# Side-chain changes in a minibinder against a Rhodopirellula HEAT repeat protein

The binder covers a surface of helices and loops, where glutamates and aspartates lie among leucine, valine and tyrosine side chains. The target is a HEAT repeat domain-containing protein from Rhodopirellula, and the binder is a helical minibinder of 78 residues. All structures and binding outcomes here are computed, not measured.

Target sequence: MMSENELSLSELESLARQENVHGKTVDCLLALQSDDEEVRTWAAEVLSGSVEPTADEEEEMAGLLETVLYEGEDGESWSPLASDQLYWTATMLGRLPQIDASTAKVLQELADTSADALASAAKRARSVLGRLGK

Starting binder, the first running best: IRELKKLKKALAAGDEEVAEEKEKLDKEAKAFFVRLARRYKEKHGGKLSAAFVRIIYRYFYRVGALFFLQPLIDQVRQ

Predicted structure:
Amino acid sequence: MMSENELSLSELESLARQENVHGKTVDCLLALQSDDEEVRTWAAEVLSGSVEPTADEEEEMAGLLETVLYEGEDGESWSPLASDQLYWTATMLGRLPQIDASTAKVLQELADTSADALASAAKRARSVLGRLGK
Amino acid sequence: IRELKKLKKALAAGDEEVAEEKEKLDKEAKAFFVRLARRYKEKHGGKLSAAFVRIIYRYFYRVGALFFLQPLIDQVRQ
Repeated sequence: MMSENELSLSELESLARQENVHGKTVDCLLALQSDDEEVRTWAAEVLSGSVEPTADEEEEMAGLLETVLYEGEDGESWSPLASDQLYWTATMLGRLPQIDASTAKVLQELADTSADALASAAKRARSVLGRLGK
Repeated sequence: IRELKKLKKALAAGDEEVAEEKEKLDKEAKAFFVRLARRYKEKHGGKLSAAFVRIIYRYFYRVGALFFLQPLIDQVRQ
């Protein structure tokens, strides 16, 4: 496999104790939809901490936004897990010093969503775009 | 994707009645990927990026939907 598909619970617990986490942003974001509730909880804990996204993670994060947004649009609903994943992906993009115009367009799509299920994620996306001067 | 996760767990338990439903869900997932790839290409100048294919692969790997990702991988290589 090109990379590890799922962080284990013990790996997430270890990351949560680190002062600065690099290179694990997408892994943690993907863990937010794990079948294991403890994995989801610890992934959110790691993301809320000192995760420092890198510029080379930007494109994957933007792709994740598009995938999750379209999946719910296509299925006419978003789960709470999808909403949380969108929220944290927007948050991580906001930690980058700058984002590409194509990324900003996807983030704007989330920001413009009127679905009640995505209200908090949409609000977060609007806040992030404002901070990044978009 | 939730339905594919549930199906994957049932198949791991050896429930043969679930095999037909898996095939149906695989077809639906393939159709979704085709629509997603088309939408992505429309926004990004007619191209699929390696990062987009990689994130789709990682997103759906957990549900065993790897078989239908090959067309997307092939498009990136072109």

## Step 1

How does changing the binder's F to I at position 52 and F to N at position 60 affect the bound state?

Result: It is predicted to be destabilised, so the start remains the running best. In binder helix 3, F52 only grazes target G63, E66 and T67, and F60 has no steady partner. The variant cannot be placed reliably, and these sparse contacts do not explain why.

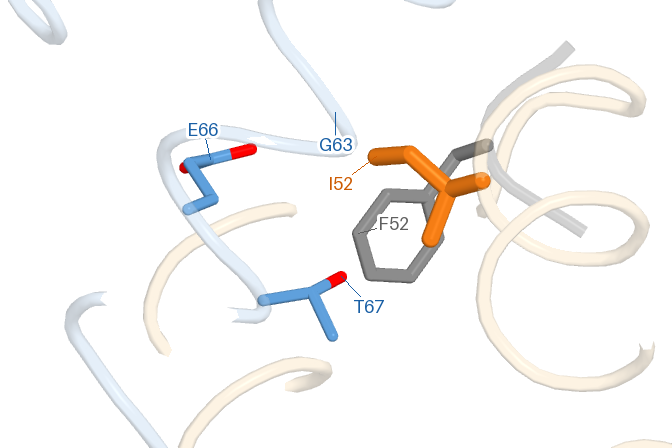
F to I at position 52, with the old side chain gray, the new one orange and target G63, E66 and T67 blue. The close-ups each come from a single predicted structure, whose polar contacts are dashed; the text goes by what most predictions agree on, which may be fewer bonds.

## Step 2

With I to V at position 1 and R to V at position 39, does the binder become less sticky?

Result: Yes, it is predicted to be less sticky, and both changes are dropped. Binder I1 hardly reaches the target, but R39 in helix 2 rests against target Y70 and forms salt bridges with E73 and E109. No dependable pose emerges, plausibly because valine lacks arginine's reach and charge.

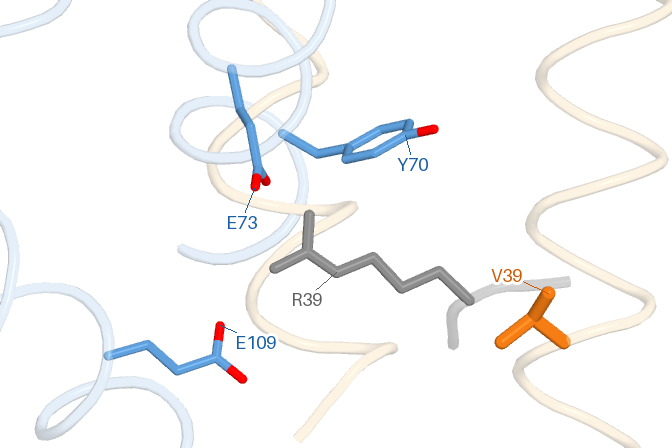
R to V at position 39, overlaid on the earlier pose beside target Y70, E73 and E109.

## Step 3

How do K to V at position 22, F to L at position 32 and R to Q at position 62 rate for binding?

Result: Highly beneficial, by prediction, making this the running best. Binder position 22 has no steady contact either way. L32 keeps target E71 and D74 but loses Y70. Binder Q62 retains the hydrogen bond to target L30's backbone and leans on L30 instead of E6. Smaller side chains may fit more easily, but no change can be credited alone.

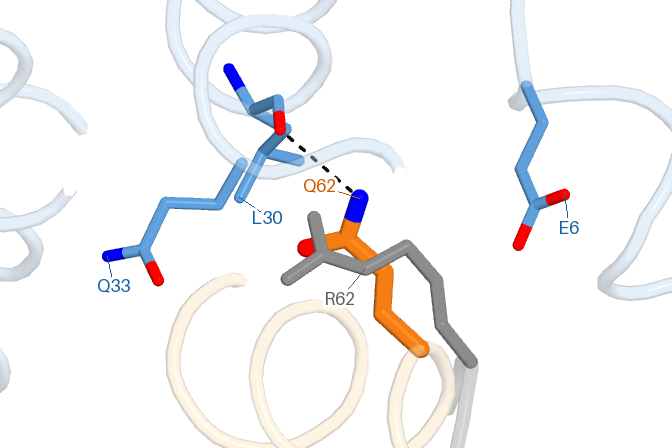
R to Q at position 62, near target E6, L30 and Q33.

## Step 4

Do I to Y at position 55 and Q to Y at position 62 make the binder bind better?

Result: No, predicted binding is far worse, and the running best stands. Binder I55 nestles against target L30, G63 and L64, while binder Q62 also meets L30. Tyrosine rings may crowd this patch, though there is no trustworthy pose to confirm it.

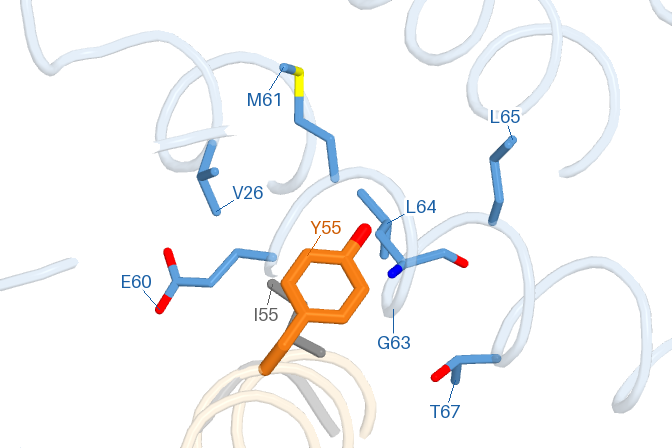
I to Y at position 55, overlaid on the earlier pose near target E60, G63, L64 and T67.

## Step 5

With L to I at position 36 and F to N at position 68, does binding drop?

Result: No, predicted binding climbs, and both changes carry forward. Binder I36 in helix 2 lies against target Y70 and E71, as leucine did. Binder loop position 68 has no lasting contact before or after, so the contacts leave the gain unexplained.

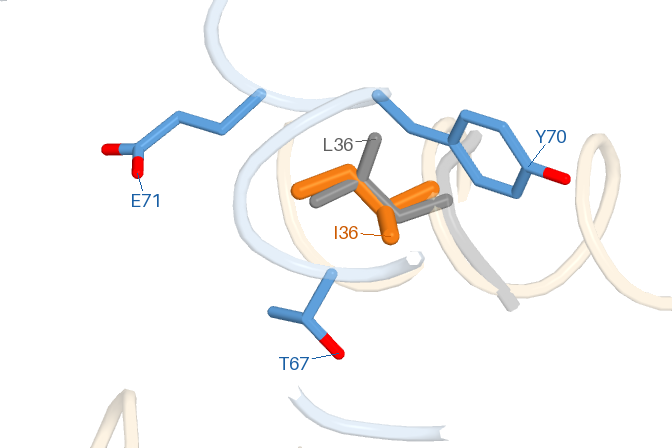
L to I at position 36, beside target T67, Y70 and E71.

## Step 6

Would R to V at position 2, I to L at position 36 and Y to N at position 59 count as affinity-maturing?

Result: No, predicted affinity erodes sharply, and none is kept. Binder Y59 in helix 3 covers target L64, T67 and V68 and hydrogen-bonds to Q33 and E71. Binder R2 also bonds to Q33. The variant has no reliable pose. Since leucine at 36 allowed one earlier, losing the tyrosine ring is a likely but unisolated cause.

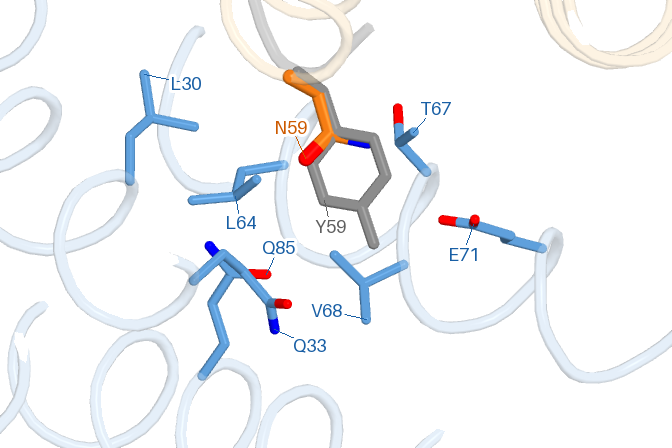
Y to N at position 59, among target Q33, L64, T67, V68 and E71.

## Step 7

What do R to H at position 2, K to M at position 5 and R to K at position 58 do to the bound state?

Result: The modelled bound state is destabilised, and the running best stays. Binder H2 still bonds to target Q33, but neutral M5 gives up a salt bridge to target E6 and rests on D35. Binder position 58 switches its salt bridge from target D27 to E60. Poorer charge pairing may be responsible.

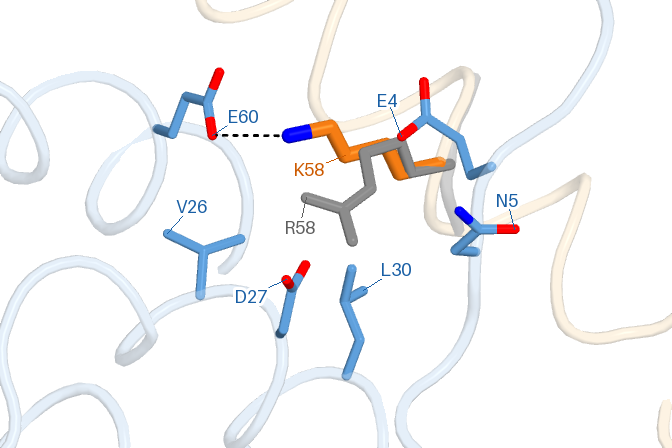
R to K at position 58, near target D27, L30 and E60.

## Step 8

Does F to T at position 52 leave the binder less sticky?

Result: Yes, it is computed to be less sticky, so F52 stays. The ring sits against target G63, whereas threonine merely brushes target E59. Glycine has no side chain, so a large binder residue probably covers that spot better.

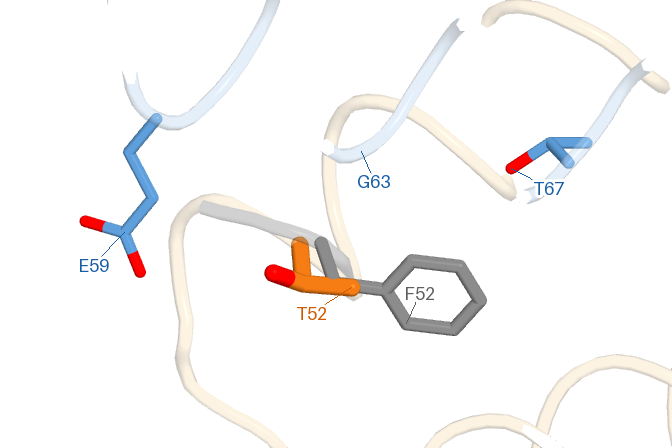
F to T at position 52, beside target E59, G63 and T67.

## Step 9

How would you rate Q to E at position 62 with Q to M at position 70?

Result: Very harmful to predicted binding, and neither is kept. Binder E62 loses the hydrogen bond to target L30's backbone and brings negative charge near target E6. Binder position 70 has no steady contact in either form, making repulsion and the lost bond the likelier causes.

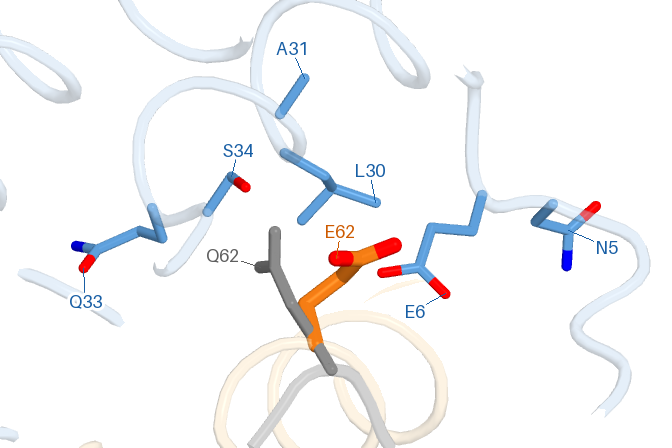
Q to E at position 62, near target E6, L30 and Q33.

## Step 10

Do A to E at position 19 and K to R at position 43 improve binding?

Result: No, predicted binding stays about the same, and the running best is unchanged. Binder position 19 never steadily engages the target. At binder position 43, either residue pairs with target E109, suggesting that either positive group serves.

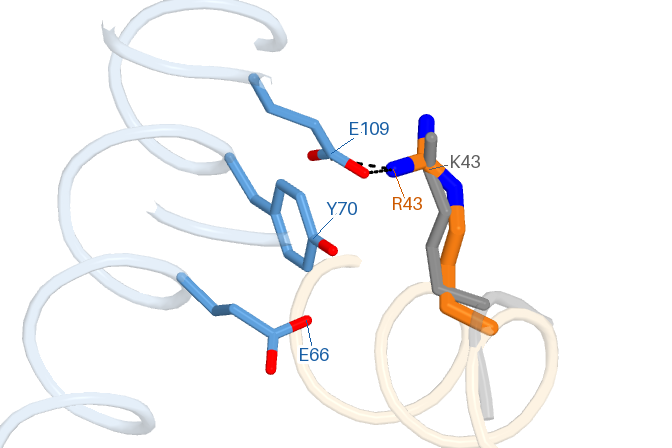
K to R at position 43, beside target E66, Y70 and E109.

## Step 11

Judge G to Y at position 64: does binding drop?

Result: No, computed binding climbs, giving a new running best. Glycine in binder helix 3 has no steady contact, while tyrosine reaches target E71 with a hydrogen bond, a plausible source of the gain. Binder K5 and K9 also gain salt bridges to target D35, although binder Q62 lets go of target L30.

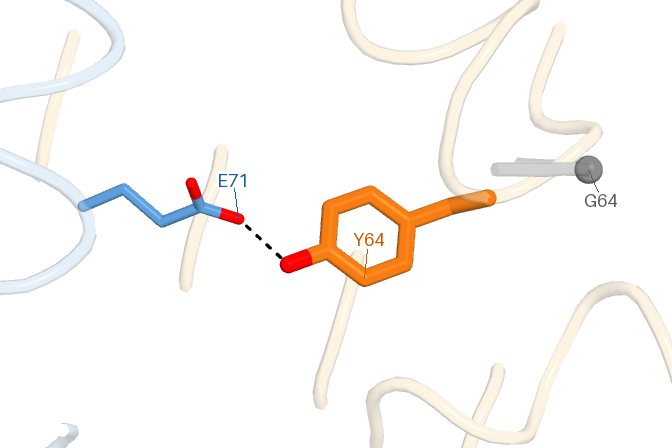
G to Y at position 64 beside target E71, with the old binder overlaid on the new pose.

## Step 12

Would R to K at position 39 and Q to K at position 62 mature affinity?

Result: No, predicted affinity stays roughly flat, and neither carries forward. Binder K39 preserves the contacts with target Y70 and E73. Binder K62 turns glutamine's packing against target E6 into a salt bridge and touches S34, without evident net benefit.

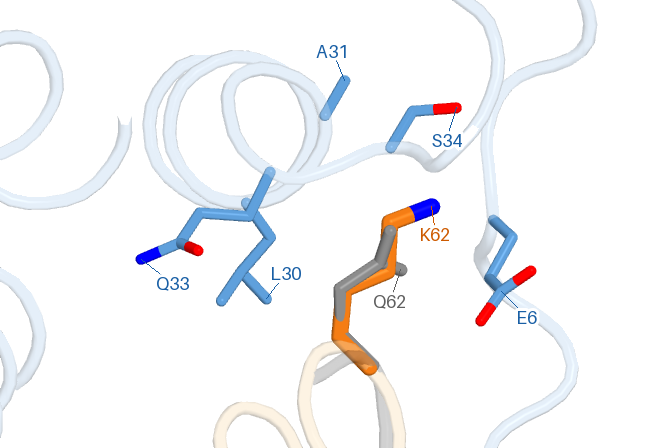
Q to K at position 62, near target E6, L30 and S34.

## Step 13

How does the bound state respond to F to Y at position 60 and Y to F at position 61?

Result: It is predicted to be greatly destabilised, and both changes are discarded. Binder F60 skims target T67, and binder Y61 rests on target S3. Adding a hydroxyl to one ring and removing it from the other leaves no convincing pose, which these light contacts do not explain.

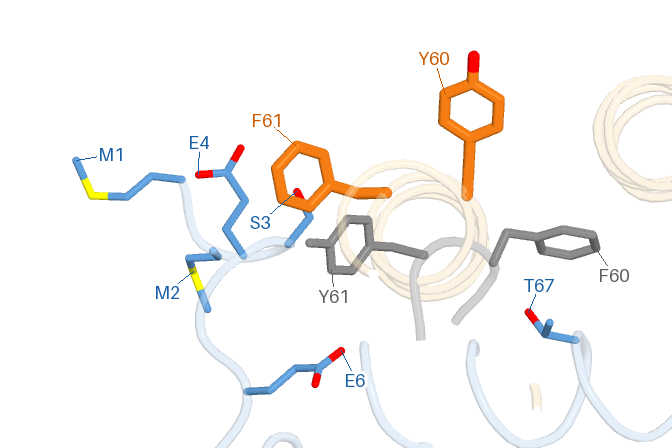
F to Y at position 60 and Y to F at position 61, overlaid on the earlier pose near target S3, E6 and T67.

## Step 14

With K to R at position 5, is the binder less sticky?

Result: No, it is modelled as about equally sticky, and K5 stays. In binder helix 1, arginine keeps lysine's salt bridge to target D35 and also pairs with E6. Either positive residue appears sufficient.

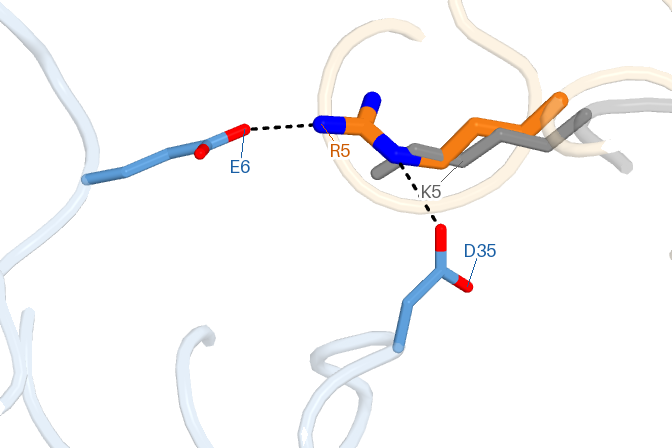
K to R at position 5, beside target E6 and D35.

## Step 15

How do R to H at position 35, I to S at position 36 and F to L at position 60 rate?

Result: Strongly harmful, by prediction, so the running best holds. No reliable pose is found. Histidine probably cannot sustain binder R35's salt bridge to target D74, and serine offers target Y70 and E71 less surface than isoleucine. Losing binder F60's ring may also matter.

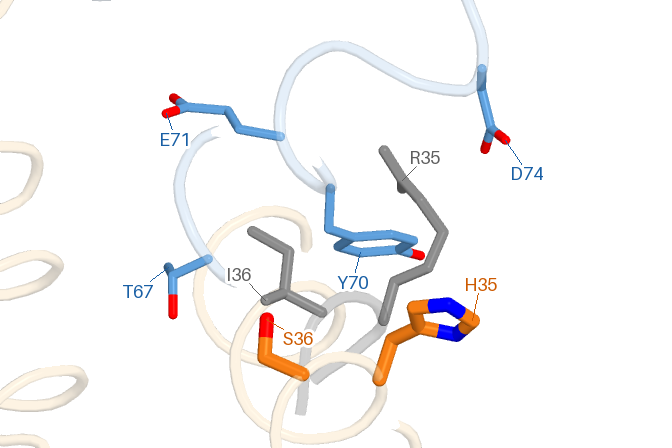
R to H at position 35 and I to S at position 36, near target Y70, E71 and D74.

## Step 16

Do R to A at position 39, K to A at position 43 and Y to F at position 61 strengthen binding?

Result: No, predicted binding is much weaker, and all are dropped. Binder R39 and K43 lean on target Y70 and pair with target E73 and E109, respectively. Alanine cannot form those salt bridges. However, the pose is uncertain, and the change at position 61, shared with step 13, may contribute.

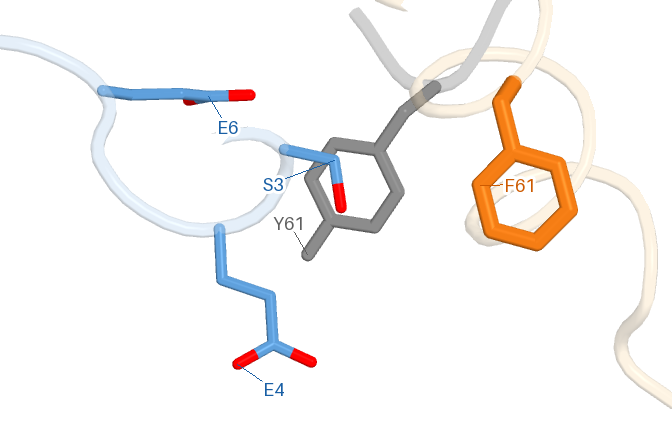
Y to F at position 61, overlaid on the earlier pose near target S3, E4 and E6.

## Step 17

Judge I to F at position 55: does binding drop?

Result: Yes, predicted binding drops steeply, so I55 stays. Isoleucine fits against target L30, G63 and L64, while phenylalanine finds no steady contact. The binder shifts and loses salt bridges to target D35 and D74. As in step 4, the ring seems too bulky.

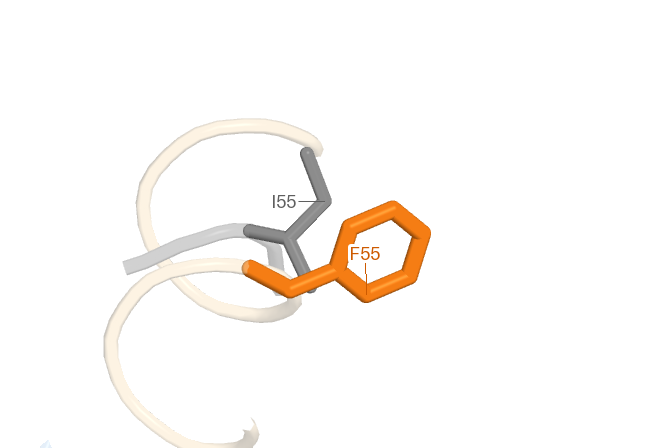
I to F at position 55, with the old binder overlaid on the new pose.

## What does this target want from a binder?

The best design overall comes from step 11, includes the changes of steps 3 and 5, and is predicted to bind far better than the start.

Final sequence: IRELKKLKKALAAGDEEVAEEVEKLDKEAKALFVRIARRYKEKHGGKLSAAFVRIIYRYFYQVYALFNLQPLIDQVRQ

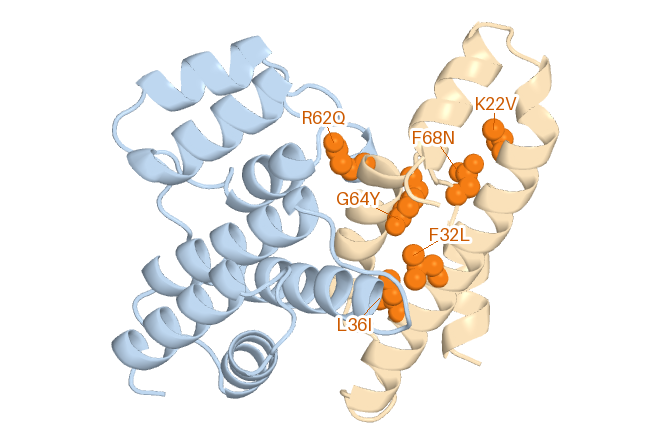
The final complex, with the target pale blue, the binder pale orange and side chains that differ from the start as orange spheres.

On binder helix 3, the predictions favor a compact hydrophobic I55 against target L30, G63 and L64, a ring at 52 over target G63, and tyrosines at 59 and 64 that hydrogen-bond to target E71. On helix 2, they favor a hydrophobic residue such as I36 against target Y70 and E71.

Around this core, they favor positive binder side chains facing target acids: K5 and K9 with D35, R35 with D74, R39 with E73, K43 with E109, R54 with E60 and R58 with D27. Lysine and arginine look interchangeable at binder positions 5, 39 and 43, and glutamine or lysine suits 62.

The predictions disfavor aromatic rings at binder position 55 and smaller residues at 52. On evidence from combined changes only, they also argue against negative charge at 62, short neutral residues at 39, and replacing binder Y59, F60 or Y61.